Antibody Fv variants against the Ferrimicrobium ATP synthase epsilon chain

The starting design is an antibody Fv that sits against the ATP synthase epsilon chain of Ferrimicrobium, mainly through its heavy-chain loops. All structures and binding effects described here are computed predictions, not measurements.

Target sequence: MATETFNLVIANPELVLLDEEVESLTLRSALGDVAFLAHHAPFVGEVEVCLATVARAQGDSFQIVIDGGLVRAGGNRVVVLANDAELASNVEQESLDRRRQRYEERVAELDDSLADTERRSLELRASLID

Starting design: VH: QVQLVQSGAEVKKPGASVKVSCKAFGYLFIVAYIHWVRQAPGQGLEWVGWINGNRGKTRYAQKFQGRVTMTRDTSISTAYMELSRLRSDDTAVYYCARGQDSVKKHNLAYWGQGTMVTVSS VL: DIQMTQSPSSVSASVGDRVTIACQASQSVYSRLNWYQQRPGKAPQLLIYKASNLQSGVPSRFSGSGSGTDFTLTINSLQPEDFATYYCQQAYGRALTFGGGTKLEIK

Backbone model:
């Protein structure tokens, strides 16, 4: 049985990070873990800070860090509009250190919700380095 | 199935440059790093550097800084390593290698067949 | 850079023997230490990642242990195909570095 695909777009405010035909996307929504496959029913939801997994084909998968945002499914297409996103492979100690320093310099100015989101973003990235 | 296919053997004179290619198959090229590792005849493995497939960021071993340039062409899923001002002790097999997955990017699970570069007078 | 010292540089052994190979880092690499096997004329192959995890398809007679600066690769009950050169490699530092290698030869 051939596995069908859908078009996946992941973008942040600056650029389109991914625009590919894929077999599946899994991510963490506000209501729990969600998996998208071909011809997924119409869906709109909030995406939490998470490590999303994309499978393009048999044994061809990779991960993307998503720093919150929105996901829409419909018309055999899934679009993630991320507040920020990057390939897991781009996460390195130097970039994490710079991100942590910016957070520490600004944390007093962030409201509790934004501070919690950035803390989760830092923790997720730290977990990928070890 | 991940596969890395390298360009053919090269014979060069001291002072010349060499450019080795590594074409990737079986995965989305931008999600992983390509590493270059060399091995002189009868010697051990020596890391030369890596290039990030997505952003093209590079890191080189200090020994090669200033003589090596790594590039990639995402449209043909190909990474390149160019080594300039060649010396006889640059004679080696040059391998490209990819990390295990998008997270474990420095555990070299997939290797090209190697490219022999011979530098002789 | 983090220097990796392997010992011994070579070892002679017979089929069925148990062999251990040591690798020492010049500073802590935590558990970010890999082992590779290289048969003559072939590219290296990843055996063990993160000190103790077997790569897919690697026989269970191979095992790795250690953390920090001191690591060991153990091969239980050597087989004819195990006669090769073995390298450790740290994946913690800014530059990746390999040990000098250990050649395992038939006695």
């Amino acid at each position: 049985m051939a596995t069908e695909t859908f078009n996946l777009v992941i973008a942040n405010p600056e650029l389109v990070l991914l625009d590919e035909e894929v077999e599946s996307l899994t991510l963490r929504s506000a209501l729990g873990d969600v998996a998208f496959l071909a011809h997924h029913a119409p869906f709109v939801g909030e995406v939490e800070v998470c490590l999303a997994t994309v499978a393009r084909a048999q044994g061809d998968s990779f991960q993307i860090v998503i720093d919150g945002g929105l996901v829409r499914a419909g018309g055999n297409r899934v679009v993630v509009l991320a507040n920020d996103a990057e390939l897991a492979s781009n996460v390195e100690q130097e970039s994490l250190d710079r991100r942590r320093q910016r957070y520490e310099e600004r944390v007093a100015e962030l409201d509790d919700s934004l501070a919690d989101t950035e803390r989760r973003s830092l923790e997720l990235r730290a977990s990928l380095i070890d | 199935q991940v596969q890395l296919v390298q360009s053919g053997a090269e014979v060069k004179k001291p002072g010349a440059s060499v450019k080795v290619s590594c074409k990737a198959f079986g995965y989305l090229f931008i999600v992983a790093y390509i590493h270059w590792v060399r091995q002189a005849p009868g010697q051990g493995l020596e890391w030369v550097g890596w290039i990030n497939g997505n952003r093209g960021k590079t890191r080189y071993a200090q020994k090669f800084q200033g003589r090596v340039t790594m590039t990639r062409d995402t449209s043909i899923s190909t990474a390149y390593m160019e080594l300039s001002r060649l010396r006889s002790d640059d004679t080696a097999v040059y391998y490209c290698a990819r990390g295990q997955d998008s997270v474990k990017k420095h555990n070299l699970a997939y290797w090209g067949q190697g490219t022999m570069v011979t530098v002789s007078s | 850079d983090i220097q990796m010292t392997q010992s011994p540089s070579s070892v002679s052994a017979s089929v069925g023997d148990r062999v251990t190979i040591a690798c020492q880092a010049s500073q802590s690499v935590y558990s970010r230490l890999n082992w590779y096997q290289q048969r003559p004329g072939k590219a290296p192959q990843l055996l063990i990642y993160k000190a103790s995890n077997l790569q897919s398809g690697v026989p269970s007679r191979f095992s790795g242990s250690g953390s920090g600066t001191d690591f060991t690769l153990t091969i239980n009950s050597l087989q004819p195909e195990d006669f090769a050169t073995y390298y450790c490699q740290q994946a913690y530092g800014r530059a990746l570095t390999f040990g000098g290698g250990t050649k395992l030869e038939i006695k």

Numbering is sequential along each chain rather than by an antibody scheme. In CDR-H1, heavy-chain Leu28, Ile30 and Val31 cover the target's strand residues Glu20, Arg56, Phe62 and Leu87. CDR-H2 meets target Asn90 and nearby glutamates, while CDR-H3 reaches target Phe62, Gln63, Ser89, Val91 and Leu128. Light-chain Arg32 hydrogen-bonds to the backbone of target Ile129. Each round mutates the best design so far, called the reference.

Round 1. Versus the reference, heavy-chain V31L/R59Y is predicted to bind far worse. Val31 normally rests on target Phe62 and hydrogen-bonds through its backbone to target Ser89, while Arg59 in CDR-H2 forms a salt bridge with target Glu94. The variant cannot be placed reliably, so crowding by leucine and loss of the charge pair are only possible explanations.

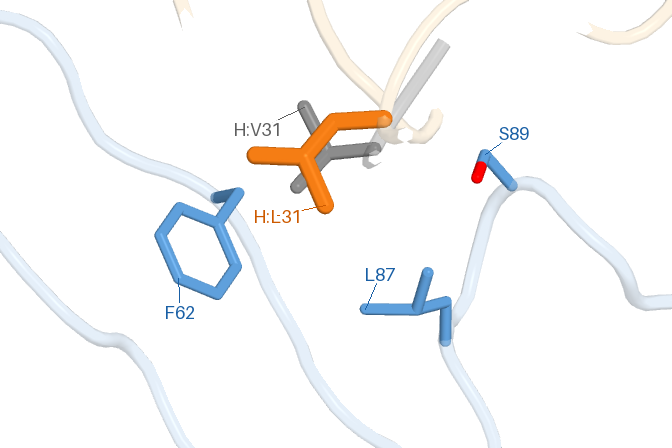
Heavy-chain V31L, with the old side chain in gray, the new one in orange, and target Phe62, Leu87 and Ser89 in blue. Each close-up shows one of several predicted models, with close polar atoms joined by dashes; the text goes by what most predictions agree on, which may be fewer bonds.

Round 2. The takeaway for heavy-chain L28H/V103N is that predicted binding deteriorates sharply. Leu28 lies against target Glu20, Arg56 and Phe62, and Val103 in CDR-H3 against target Leu128. Both replacements are more polar and may suit these packing sites poorly, but there is no dependable model of the new contacts.

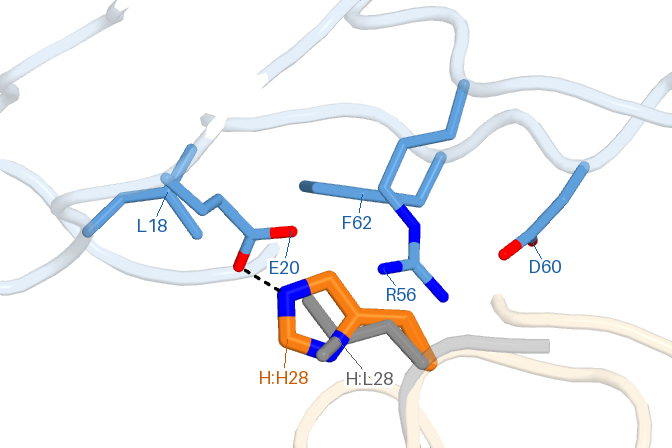
Heavy-chain L28H beside target Glu20, Arg56 and Phe62.

Round 3. The heavy-chain Y33L/N107R variant is predicted to bind better and becomes the reference. In CDR-H1, Leu33 gives up the tyrosine's hydrogen bonds to target Ser89 and Glu92 and only grazes Ser89. In CDR-H3, where Asn107 has no stable partner, the longer, positive Arg107 forms a salt bridge with target Asp130. Heavy-chain Arg59 also gains a bridge to target Glu92, and Val103 now meets target Gln63. These additions plausibly outweigh the lost bonds.

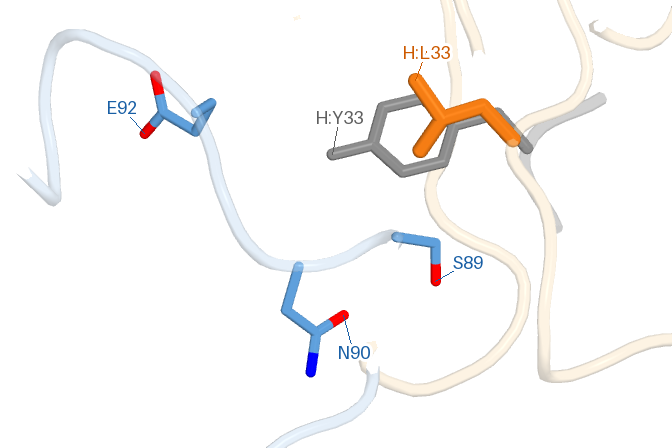
Heavy-chain Y33L near target Ser89, Asn90 and Glu92.

Round 4. Against the new reference, heavy-chain V31L/H106K is expected to bind far worse. His106 in CDR-H3 only brushes target Asp130, whereas Val31 sits directly on target Phe62. No trustworthy pose emerges. The mutation shared with round 1 makes Leu31 the likelier cause, although Lys106 may contribute.

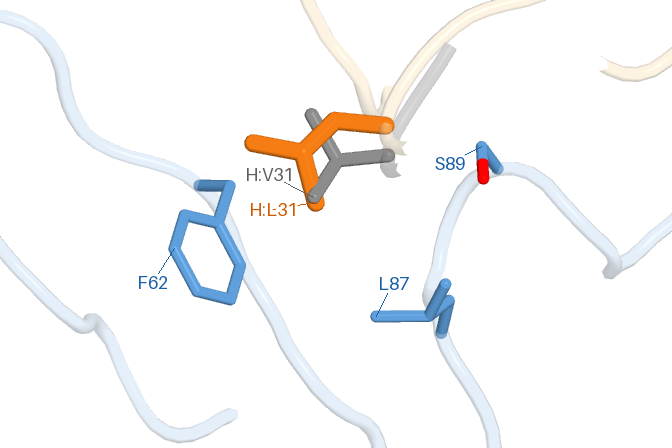
Heavy-chain V31L with target Phe62, Leu87 and Ser89.

Round 5. For heavy-chain R55N, computed binding improves, and the mutation is carried forward. In the reference, this CDR-H2 arginine lacks its original salt bridge to target Glu86 and makes only marginal contact with target Asn90, as does the asparagine. Heavy-chain Ser102 loses a hydrogen bond to the target Gln63 side chain. The contacts do not explain the gain.

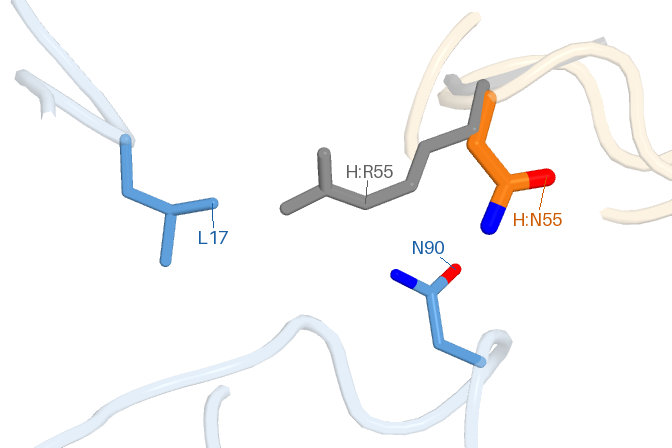
Heavy-chain R55N with target Leu17 and Asn90.

Round 6. The heavy-chain V31Y/N52Q variant is dropped, with far weaker predicted binding. Tyrosine puts a bulky ring where Val31 meets target Phe62, and glutamine lengthens the CDR-H2 side chain that hydrogen-bonds to target Asn90. Either could spoil a close fit, but the modelled complex is too uncertain to say which.

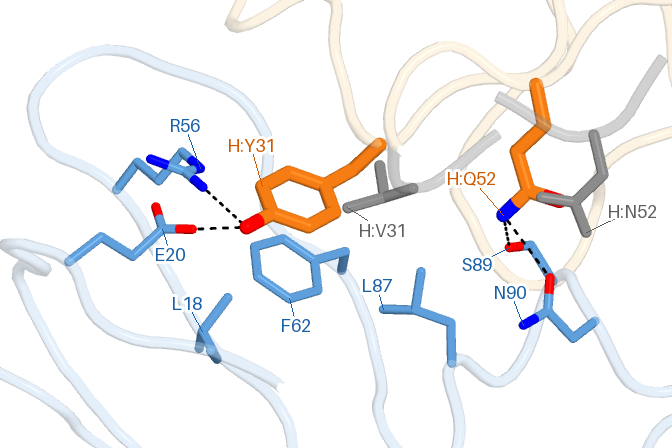
Heavy-chain V31Y/N52Q with target Phe62, Leu87, Ser89 and Asn90.

Round 7. Versus the reference, heavy-chain R107G is predicted to bind far worse. Glycine makes no lasting target contact, so the salt bridge to target Asp130 disappears, as does one between light-chain Arg94 and target Glu94. This single mutation isolates the value of Arg107, which probably lies in its charge pair, although glycine may also loosen the loop.

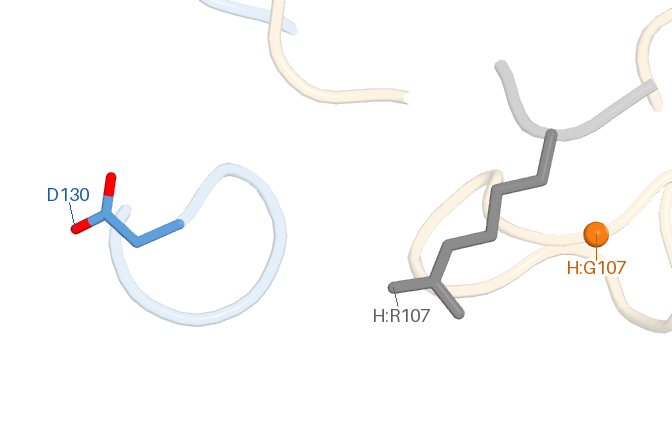
Heavy-chain R107G with target Asp130.

Round 8. With heavy-chain L28I/R59G, modelled binding deteriorates greatly. Ile28 keeps the leucine's packing partners and adds target Leu18, but lacks its backbone hydrogen bond to target Asp60. Gly59 forfeits the salt bridges to target Glu92 and Glu94, and those made by heavy-chain Arg107 and light-chain Arg94 also vanish. The lost charge pairs probably outweigh gains such as heavy-chain Val31 reaching target Leu87, though neither mutation is tested alone.

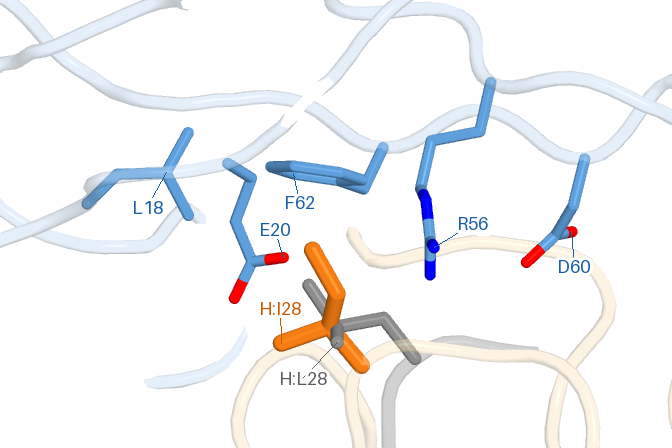
Heavy-chain L28I among target Leu18, Glu20, Arg56, Asp60 and Phe62.

Round 9. The heavy-chain L28R/A32S variant is computed to bind far worse and is set aside. Arg28 retains the packing and forms a salt bridge with target Glu20, but loses the backbone bond to target Asp60 and brings its charge close to target Arg56. Ser32, like the alanine, scarcely reaches target Ser89, while heavy-chain Ile30 loses contact with target Leu87. Repulsion and a poorer seating of CDR-H1 may cost more than the new bridge returns.

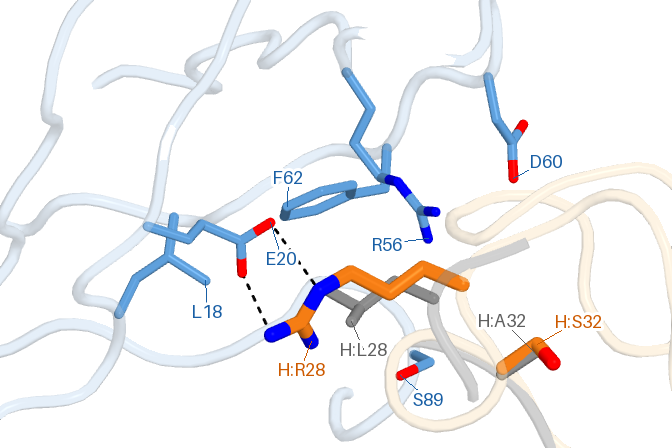
Heavy-chain L28R/A32S with target Glu20, Arg56, Phe62 and Ser89.

Round 10. Compared with the reference, heavy-chain S102L is expected to bind far worse. Ser102 in CDR-H3 lies against target Phe62 and hydrogen-bonds to the backbones of target Gln63 and Ser89. The leucine variant has no reliable bound arrangement. A likely reason is that a nonpolar side chain cannot satisfy the target backbone here.

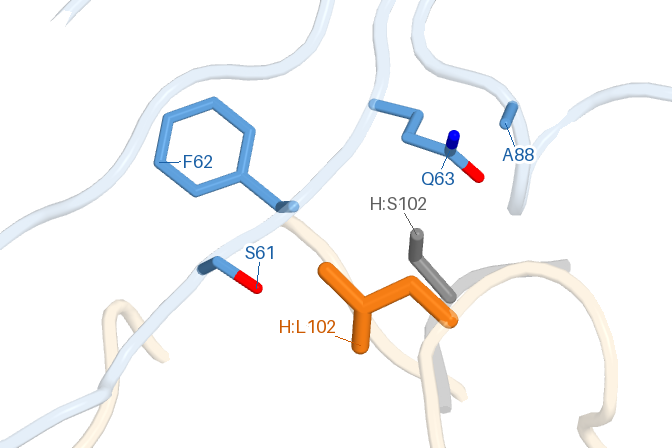
Heavy-chain S102L near target Phe62, Gln63 and Ala88.

Round 11. For heavy-chain N54D, predicted binding holds about steady, and the reference keeps Asn54. Both residues at this CDR-H2 position rest on target Leu87 and hydrogen-bond to target Asn90, suggesting that their shared shape matters more than charge. Heavy-chain Ser102 regains its bond to the target Gln63 side chain without evident benefit.

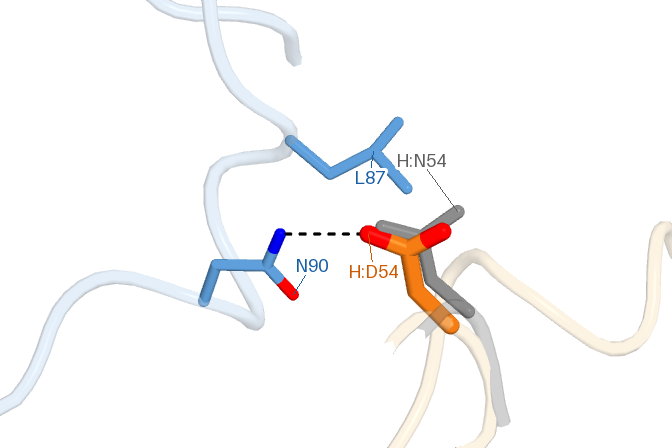
Heavy-chain N54D beside target Leu87 and Asn90.

Round 12. The heavy-chain V31L/V103M variant is dropped, as it is predicted to bind far worse. Both mutations enlarge a valine, one facing target Phe62 and the other target Gln63 and Leu128. The new contacts cannot be assigned with confidence. Crowding at position 31 would fit the earlier rounds, leaving the effect of methionine unresolved.

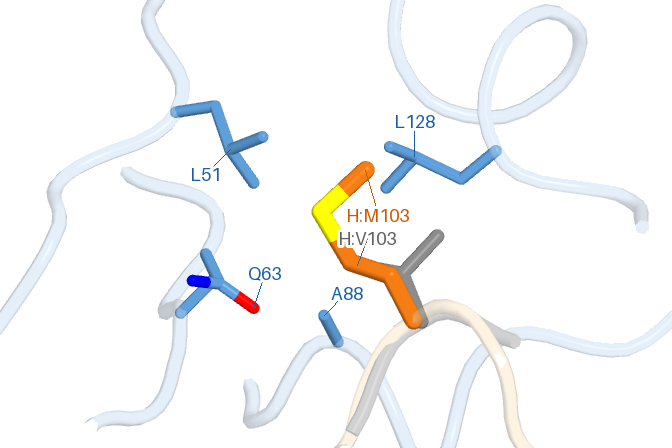
Heavy-chain V103M with target Leu51, Gln63, Ala88 and Leu128.

Round 13. Versus the reference, heavy-chain S102N/V103I is predicted to bind better, and both mutations are kept. Asn102 preserves the serine's contacts with target Phe62, Gln63 and Ser89. Since asparagine is close to leucine in size, polarity seems to matter here. Ile103 keeps target Gln63 and Leu128 as partners and adds Ala88. Fuller hydrophobic packing is a plausible source of the gain, but the two mutations are not separated.

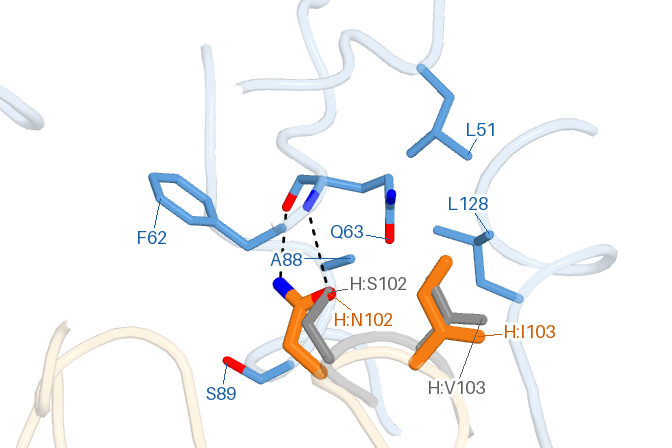
Heavy-chain S102N/V103I with target Phe62, Gln63, Ala88, Ser89 and Leu128.

Round 14. The takeaway for heavy-chain N102S/I103A is that computed binding deteriorates. Ser102 maintains the asparagine's contacts and adds a hydrogen bond to target Gln63, but the short Ala103 only skims the target Gln63, Ala88 and Leu128 surface that isoleucine covers. Heavy-chain Ile30 also leaves target Leu87, and heavy-chain Lys105 loses its bond to the target Ser89 backbone. The pattern suggests an underfilled site at position 103.

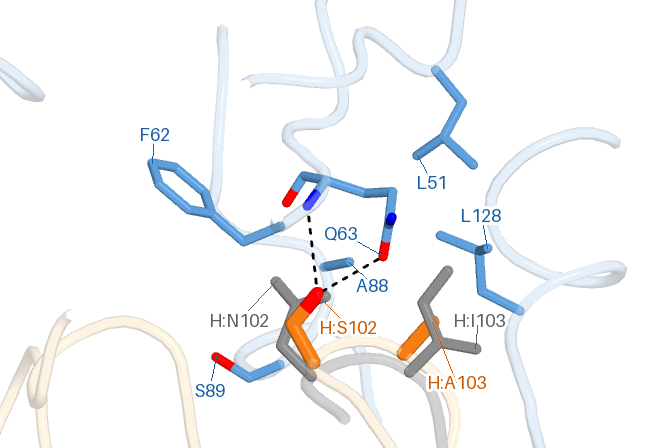
Heavy-chain N102S/I103A with target Phe62, Gln63, Ala88, Ser89 and Leu128.

Round 15. The heavy-chain L28N/I103P variant is discarded, with far weaker predicted binding. Asparagine replaces the hydrophobic side chain lying on target Glu20, Arg56 and Phe62, while proline offers less bulk to target Ala88 and Leu128 and may distort CDR-H3. Without a credible pose, both explanations remain inferences.

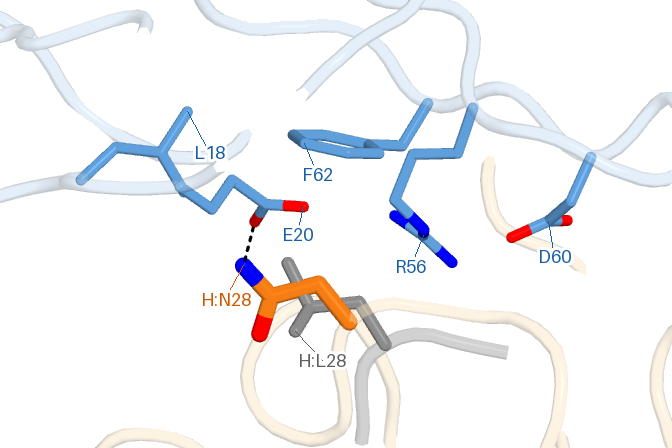
Heavy-chain L28N near target Glu20, Arg56 and Phe62.

The best design is that of round 13, carrying heavy-chain Y33L/R55N/S102N/V103I/N107R. Its interface is modelled with confidence, and it is predicted to bind far better than the start.

Final design: VH: QVQLVQSGAEVKKPGASVKVSCKAFGYLFIVALIHWVRQAPGQGLEWVGWINGNNGKTRYAQKFQGRVTMTRDTSISTAYMELSRLRSDDTAVYYCARGQDNIKKHRLAYWGQGTMVTVSS VL: DIQMTQSPSSVSASVGDRVTIACQASQSVYSRLNWYQQRPGKAPQLLIYKASNLQSGVPSRFSGSGSGTDFTLTINSLQPEDFATYYCQQAYGRALTFGGGTKLEIK

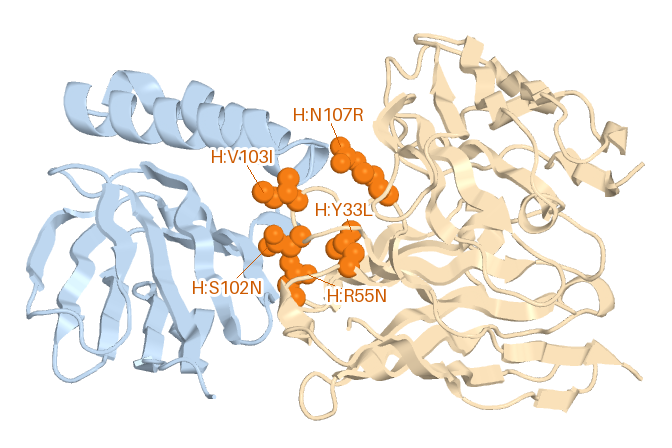
The whole final complex, with the target in pale blue, the binder in pale orange and side chains that differ from the start as orange spheres.

The predictions favor closely fitted aliphatic side chains on the heavy chain: Leu28, Ile30 and Val31 over target Phe62 and Leu87, and Ile103 against target Ala88 and Leu128. Beside these, they favor hydrogen bonding, with heavy-chain Asn102 and Lys105 engaging the target backbone, and Asn52 and either asparagine or aspartate at 54 meeting target Asn90. Positive charge suits the acidic sites, with heavy-chain Arg107 and light-chain Arg32 at target Asp130, and heavy-chain Arg59 and light-chain Arg94 at target Glu94. At heavy-chain position 55, however, asparagine is preferred to an unpaired arginine.

The clearest heavy-chain changes to avoid are leucine at 102 and glycine at 107. On the weaker evidence of paired mutations, the predictions also disfavor enlarging Val31, replacing Leu28 or Arg59, and placing alanine, asparagine or proline at 103.